An exposed β-strand edge poses two chemical problems at once: a binder must match its backbone hydrogen bonds and also accommodate the charged and nonpolar side chains around it. Such a site was presented by a calcium-mediated lectin domain-containing protein from Ophiocordycipitaceae, and the binder was a 78-residue minibinder.

Target sequence: MPAKVHISANKAIISGASGNFRSATIKANADVLQLVTIRVDETDFRFTGMGEADKIIGSTQLPDSFDKIEVTSEFVDGQKARPSVELRNMGFSSLGAGGKLVIVAENGDDESFDDTIIEFHA

Starting binder: MKFKLRLIRKGKSIKLIINIDGKEVIYLEAIGSPDSFIFKIKNKKSKYFYYFKSDMSDEELLEYLQIIFSIYIDELLQ

Backbone model:
């Protein structure tokens, strides 16, 4: 069953993806801390970091089976967490022997849509 | 809840000490690499990964850790 991605504000819900993704990688292009929560059913994987040139700020293996994944993207401004202005589904990309689903986030400062990059790998 | 953070450097390792309501709790230890320091915390519900540049000063690192812990402290203590 193909994965379905629904984006609302700073959240993305991925459903129908059980067994499609084995890992997630989080990357940053921001000079402020990015805060990413990946919720797989009832388990939260929380990542924080900053960097440039698609700096990897975390990765995790995913359970073999799950009902849905919820991605929440935020960043630190004024010592508080603020929601990213917008997330975008960059779609499924196939490269070599595997594929990946890419979700990107924008803090709202330059509309580059690469402040945070979340990759789900088959 | 009130907390204070302190970093202790020893060689390539960093120990983060967390004082919570007057009690000292040693929470994690990290080893620096050429480009990052990584703090990993796991509790019953959540896994936390904190990546920081290796050239970040202790003062900057503590400022960022203070912000992160203020956001997540209740969950981190589970």
């Amino acid at each position: 069953m193909p994965a379905k991605v629904h984006i609302s504000a700073n959240k993305a819900i991925i459903s129908g993806a059980s067994g499609n993704f084995r890992s997630a990688t989080i990357k940053a292009n921001a000079d402020v801390l990015q805060l990413v929560t990946i919720r797989v059913d009832e388990t939260d994987f929380r990542f924080t970091g900053m960097g440039e040139a698609d700096k990897i700020i975390g990765s995790t293996q995913l359970p073999d089976s799950f009902d849905k994944i919820e991605v929440t993207s935020e960043f630190v401004d004024g010592q508080k967490a603020r929601p990213s202005v917008e997330l975008r589904n960059m779609g499924f990309s196939s490269l070599g022997a595997g594929g990946k689903l890419v979700i990107v986030a924008e803090n709202g400062d330059d509309e580059s849509f690469d402040d945070t990059i979340i990759e789900f790998h088959a | 809840m009130k907390f204070k953070l302190r970093l202790i450097r020893k060689g390539k390792s960093i120990k983060l000490i967390i004082n919570i309501d007057g009690k000292e709790v040693i929470y994690l230890e990290a080893i620096g690499s050429p480009d990052s320091f990584i703090f990993k915390i796991k509790n019953k519900k959540s896994k936390y990964f904190y990546y920081f540049k290796s050239d970040m000063s202790d003062e900057e690192l503590l400022e960022y850790l203070q912000i992160i812990f203020s956001i997540y402290i209740d969950e981190l203590l589970q």

Every structure and outcome here was computed, and none was measured in an assay.

Initially, the binder's fifth strand paired with the target's backbone at D44, R46 and T48. Its helix lay against target L33, M50, V76 and A81, while binder D35 and E75 formed salt bridges with target K55 and R46, respectively. Each round changed the parent, meaning the best design so far.

## Round 1: Binder positions 50 and 51

With Y50->F and Y51->N, predicted affinity came out far ahead of the parent's. Phenylalanine rested on target T48 as tyrosine had. Asparagine kept the backbone pairing with T48 and the contact with target I57, giving up G58. Elsewhere, binder S36 and the backbone of D35 gained hydrogen bonds to target K55. The smaller residue may have let the binder settle closer, though neither change was tested alone. Both were carried forward.

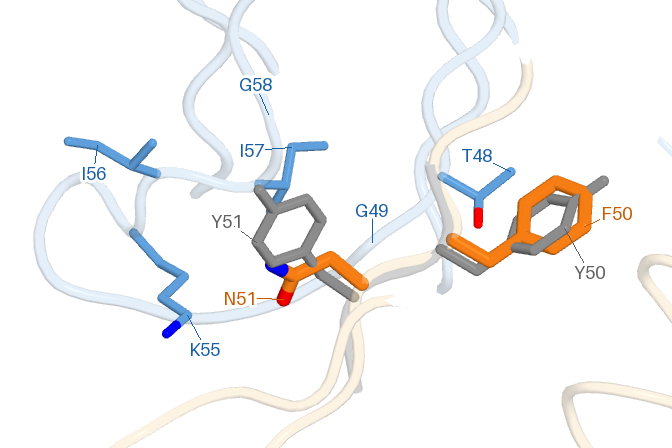
Y50->F and Y51->N near target T48, K55 and I57, with old side chains gray, new ones orange and target residues blue. Throughout, dashed lines are the polar contacts of just the one model drawn; the text counts only contacts that most of the models share.

## Round 2: Three charges and a hydroxyl

The computed verdict on D35->E, K47->D, Y72->F and E75->M was strongly detrimental. No reliable binding arrangement emerged. Methionine could not reproduce the salt bridge from binder E75 to target R46, and the new aspartate risked repulsion from target D44, but individual effects could not be separated.

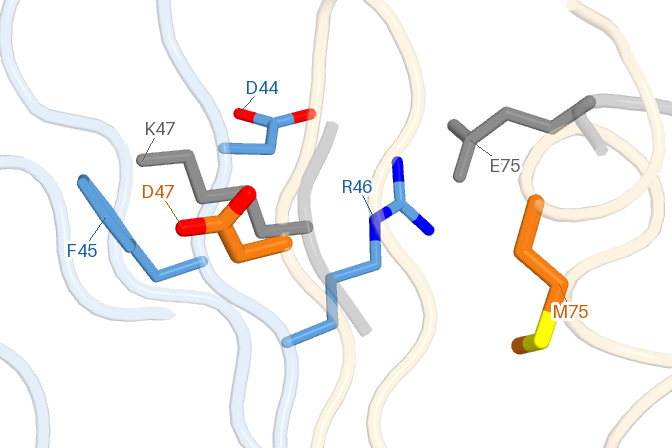
K47->D and E75->M with target D44, F45 and R46.

## Round 3: Trimming the helix

It seemed that I68->V with Y72->F left predicted affinity lower. Valine, one carbon shorter, only grazed target L33 and T48, against which isoleucine had fitted. Phenylalanine still met target R46. Looser nonpolar packing was a plausible cause, although the missing hydroxyl could also have mattered.

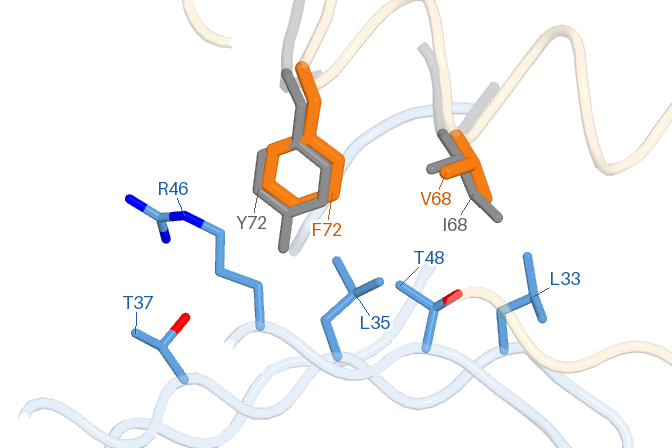
I68->V and Y72->F with target L33, R46 and T48.

## Round 4: Binder position 71

I71->E appeared to diminish modelled affinity greatly. Isoleucine had lightly touched target L35, V76 and A81; glutamate brushed only A81. Binder K53 gained contact with target M50, but the backbone bond from binder D35 to target K55 disappeared. A carboxylate, costly to strip of water, probably suited this nonpolar patch poorly.

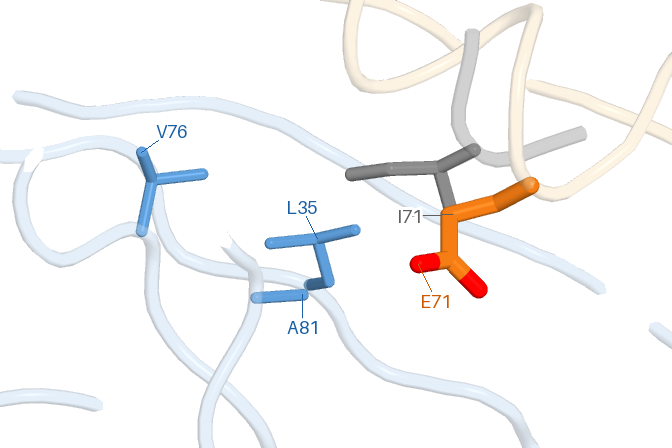
I71->E with target L35, V76 and A81.

## Round 5: Loop, strand and helix

The variant bearing K45->I, F50->H, I71->Y and Y72->R fell far behind the parent in predicted affinity. It could not be placed with any certainty. Setting an arginine beside target R46, or a more polar ring over target T48, might have contributed.

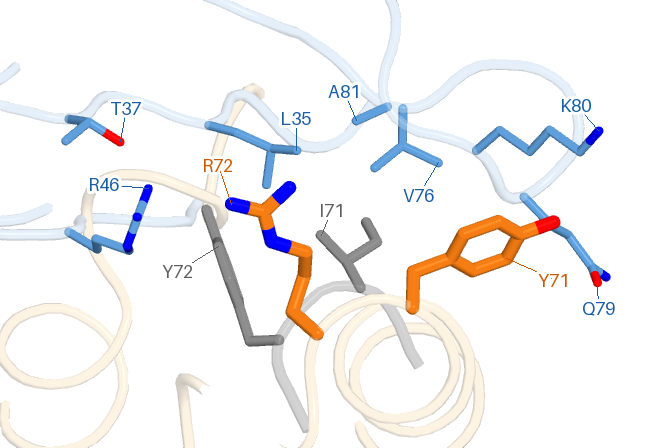
I71->Y and Y72->R, laid onto the parent's pose, with target L35, R46, V76 and A81.

## Round 6: Positions 45, 47, 50 and 72

Together, K45->L, K47->I, F50->W and Y72->R were computed to be highly detrimental. Binder positions 45 and 47 lost their backbone bonds to target D44 and, for 47, R46. Tryptophan met target I57 instead of T48, and the new arginine pressed its positive charge against target R46. Frayed strand pairing and repulsion were both likely costs.

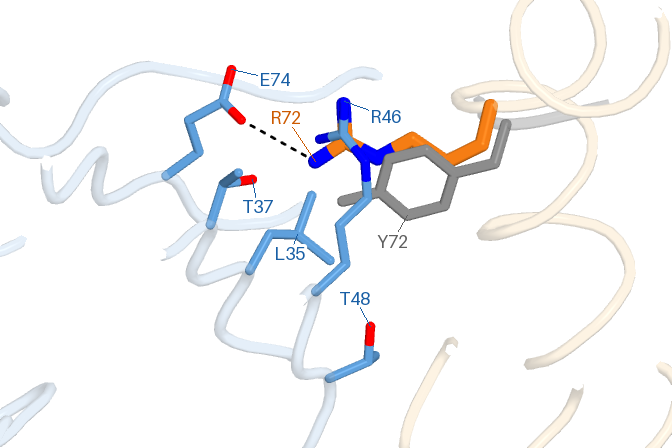
Y72->R with target R46, L35 and T48.

## Round 7: Four consecutive strand residues

K47->E, Y48->F, F49->L and F50->K apparently left expected affinity much lower. The complex had no dependable geometry. In the parent, these residues had supplied much of the strand pairing and covered target F45, R46, F47 and T48. Losing two aromatic rings while adding an acid near target D44 may have undermined that fit.

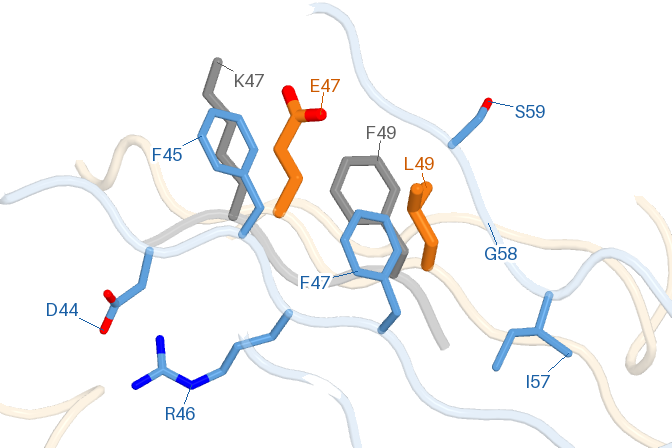
K47->E and F49->L with target D44, F45, R46 and F47.

## Round 8: Glutamate at position 48

Y48->E seemed to weaken predicted binding sharply. The tyrosine had lain against target R46, and without it no convincing complex was modelled. Glutamate offered arginine an opposite charge, but perhaps could not replace a broad ring, which can support both the aliphatic chain and the flat guanidinium group.

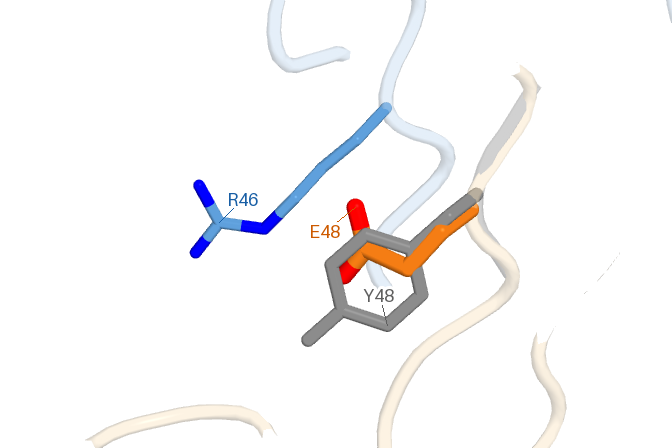
Y48->E with target R46.

## Round 9: Valine at position 48

Computed affinity for Y48->V came out far below the parent's. Valine still contacted target R46, but binder D35 lost its backbone bond to target K55. Since valine generally favors strands, this result and the glutamate result suggested a need for tyrosine's larger surface.

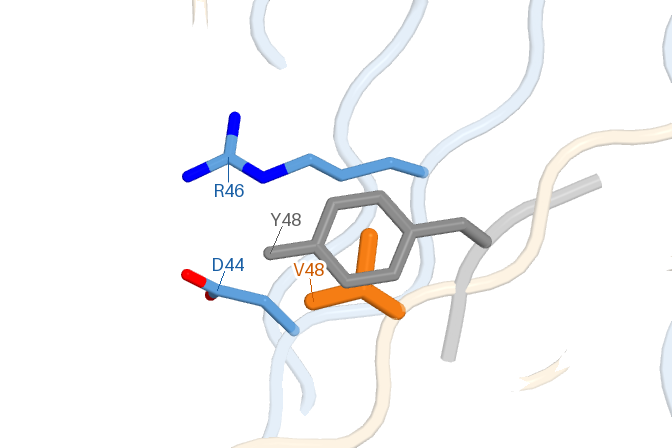
Y48->V with target D44 and R46.

## Round 10: Binder position 46

The prediction for S46->T was beneficial. Serine had scarcely reached target D44 and R46, whereas threonine nestled against both. Its extra methyl group probably filled space, and its β-branching may have steadied the strand. The change was retained.

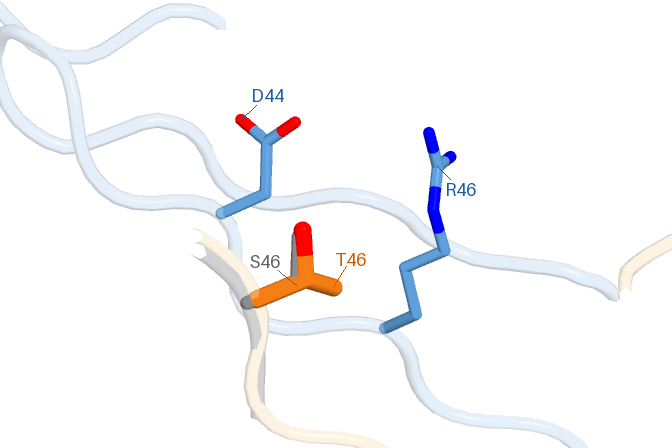
S46->T with target D44 and R46.

## Round 11: Binder position 44

It seemed that K44->R left modelled affinity far lower. Neither side chain made lasting contact with the target from this loop. Binder S36 lost its hydrogen bond to target K55, but the contacts did not explain so large an effect.

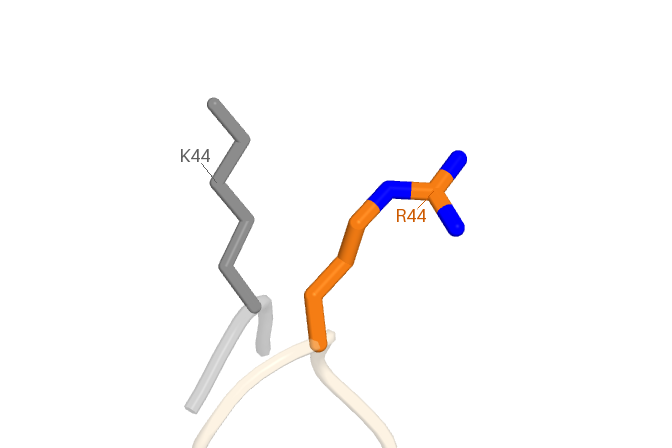
K44->R, with no target residue close enough to be drawn.

## Round 12: Positions 51 and 72

N51->M with Y72->T appeared to reduce predicted affinity severely. Methionine preserved asparagine's backbone pairing with target T48 and its contact with I57. Threonine, however, no longer reached target R46, and the bond from binder S36 to target K55 vanished. Uncovering the arginine was one possible cause.

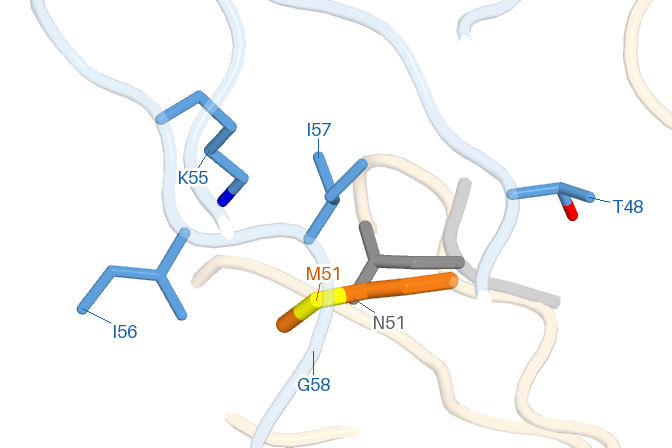
N51->M with target T48, K55 and I57.

## Round 13: Positions 49, 53, 72 and 75

The combination of F49->M, K53->E, Y72->D and E75->A trailed the parent widely in computed affinity. Its placement on the target was unresolved. The changes removed the ring against target F47, along with a ring and a salt bridge at target R46; any of these losses could have mattered.

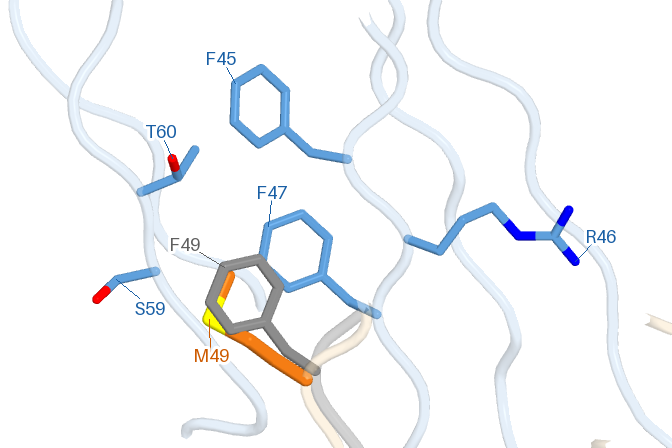
F49->M with target F45, R46 and F47.

## Round 14: Positions 36, 47, 56 and 64

S36->D, K47->T, M56->L and Y64->M were jointly predicted to be beneficial. Aspartate turned serine's hydrogen bond with target K55 into a salt bridge, while binder D35 lost both its links to that lysine. Threonine kept the backbone pairing with target D44 and R46 but relinquished F45. Leucine 56 let go of target M50, whereas methionine 64 covered target L33 and M50 as tyrosine had. The relocated salt bridge or the strand-favoring threonine may have helped, but neither was isolated. All four were carried forward.

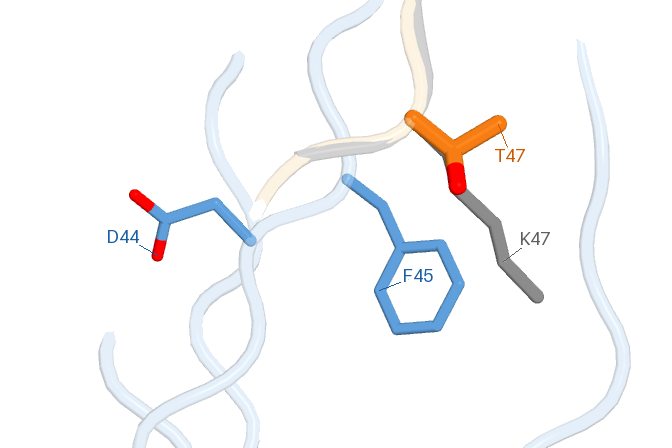
K47->T with target D44 and F45.

## Round 15: Positions 36, 45, 53 and 72

D36->T, K45->T, K53->E and Y72->L seemed to leave expected affinity much lower. Threonine 36 gave up the salt bridge to target K55, and leucine only skimmed target R46. On the helix, I67 lost target V76 and Q79, while I71 gained Q79 and K80. Threonine 45 kept its backbone bond and removed a like charge near target R39, and glutamate 53 contacted K55, but these apparently did not compensate.

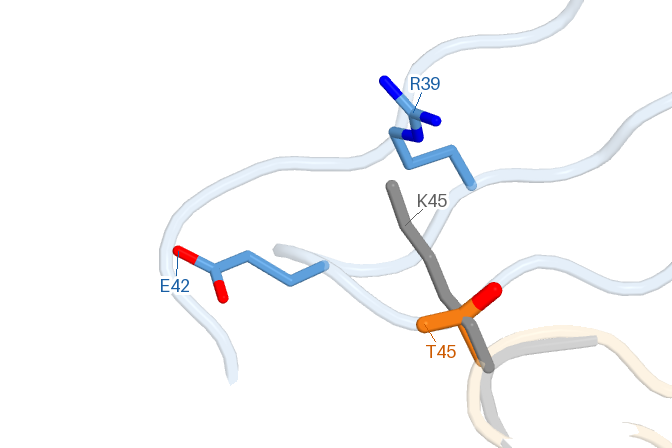
K45->T with target R39 and E42.

## Round 16: Binder position 77

L77->V appeared to leave predicted affinity intact. Neither residue engaged the target consistently from this end of the helix, although binder D36 gained some packing against target K55. The parent was kept.

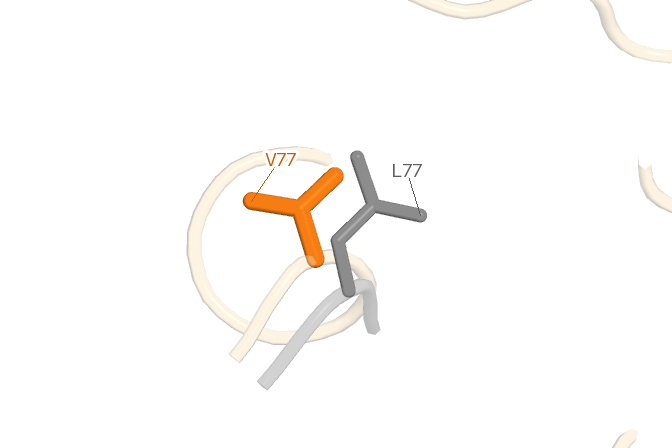
L77->V, with no target residue near enough to be shown.

## The resulting design

The best design came from round 14 and combined S36->D, S46->T, K47->T, Y50->F, Y51->N, M56->L and Y64->M. Its predicted binding far exceeded that of the starting binder, and its interface was modelled with confidence.

Final binder: MKFKLRLIRKGKSIKLIINIDGKEVIYLEAIGSPDDFIFKIKNKKTTYFFNFKSDLSDEELLEMLQIIFSIYIDELLQ

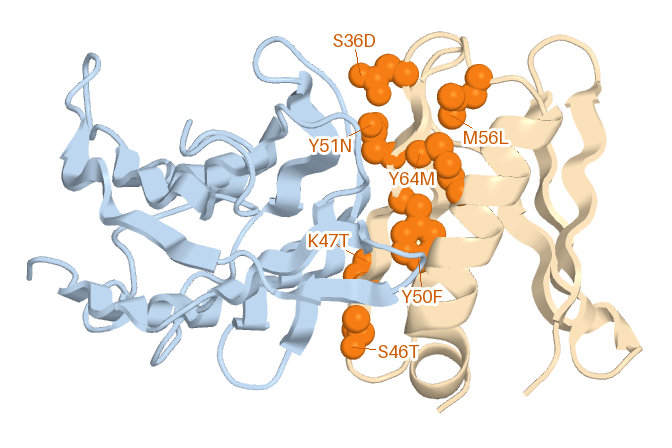
The whole final complex, with the target pale blue, the binder pale orange and side chains that differ from the start as orange spheres.

## What the target wanted

The predictions favored continuous backbone pairing from binder positions 45, 47, 49 and 51 to target D44, R46 and T48. Along that strand, single changes supported threonine at 46 and tyrosine at 48, both against target R46. The best design also placed phenylalanines 49 and 50 against target F47 and T48, and offered target K55 an aspartate at 36 and a hydrogen bond from asparagine 51.

On the helix, the predictions favored nonpolar residues at 64, 67, 68 and 71 over target L33, M50, V76 and A81, with Y72 and E75 meeting target R46. Every variant that replaced Y72 fared worse, although it was never changed alone.

The clearest things to avoid were glutamate or valine at binder position 48, an acid at 71 and, for unexplained reasons, arginine at 44. Combined changes also cautioned against shortening I68, disturbing the strand pairing or placing positive charge beside target R46.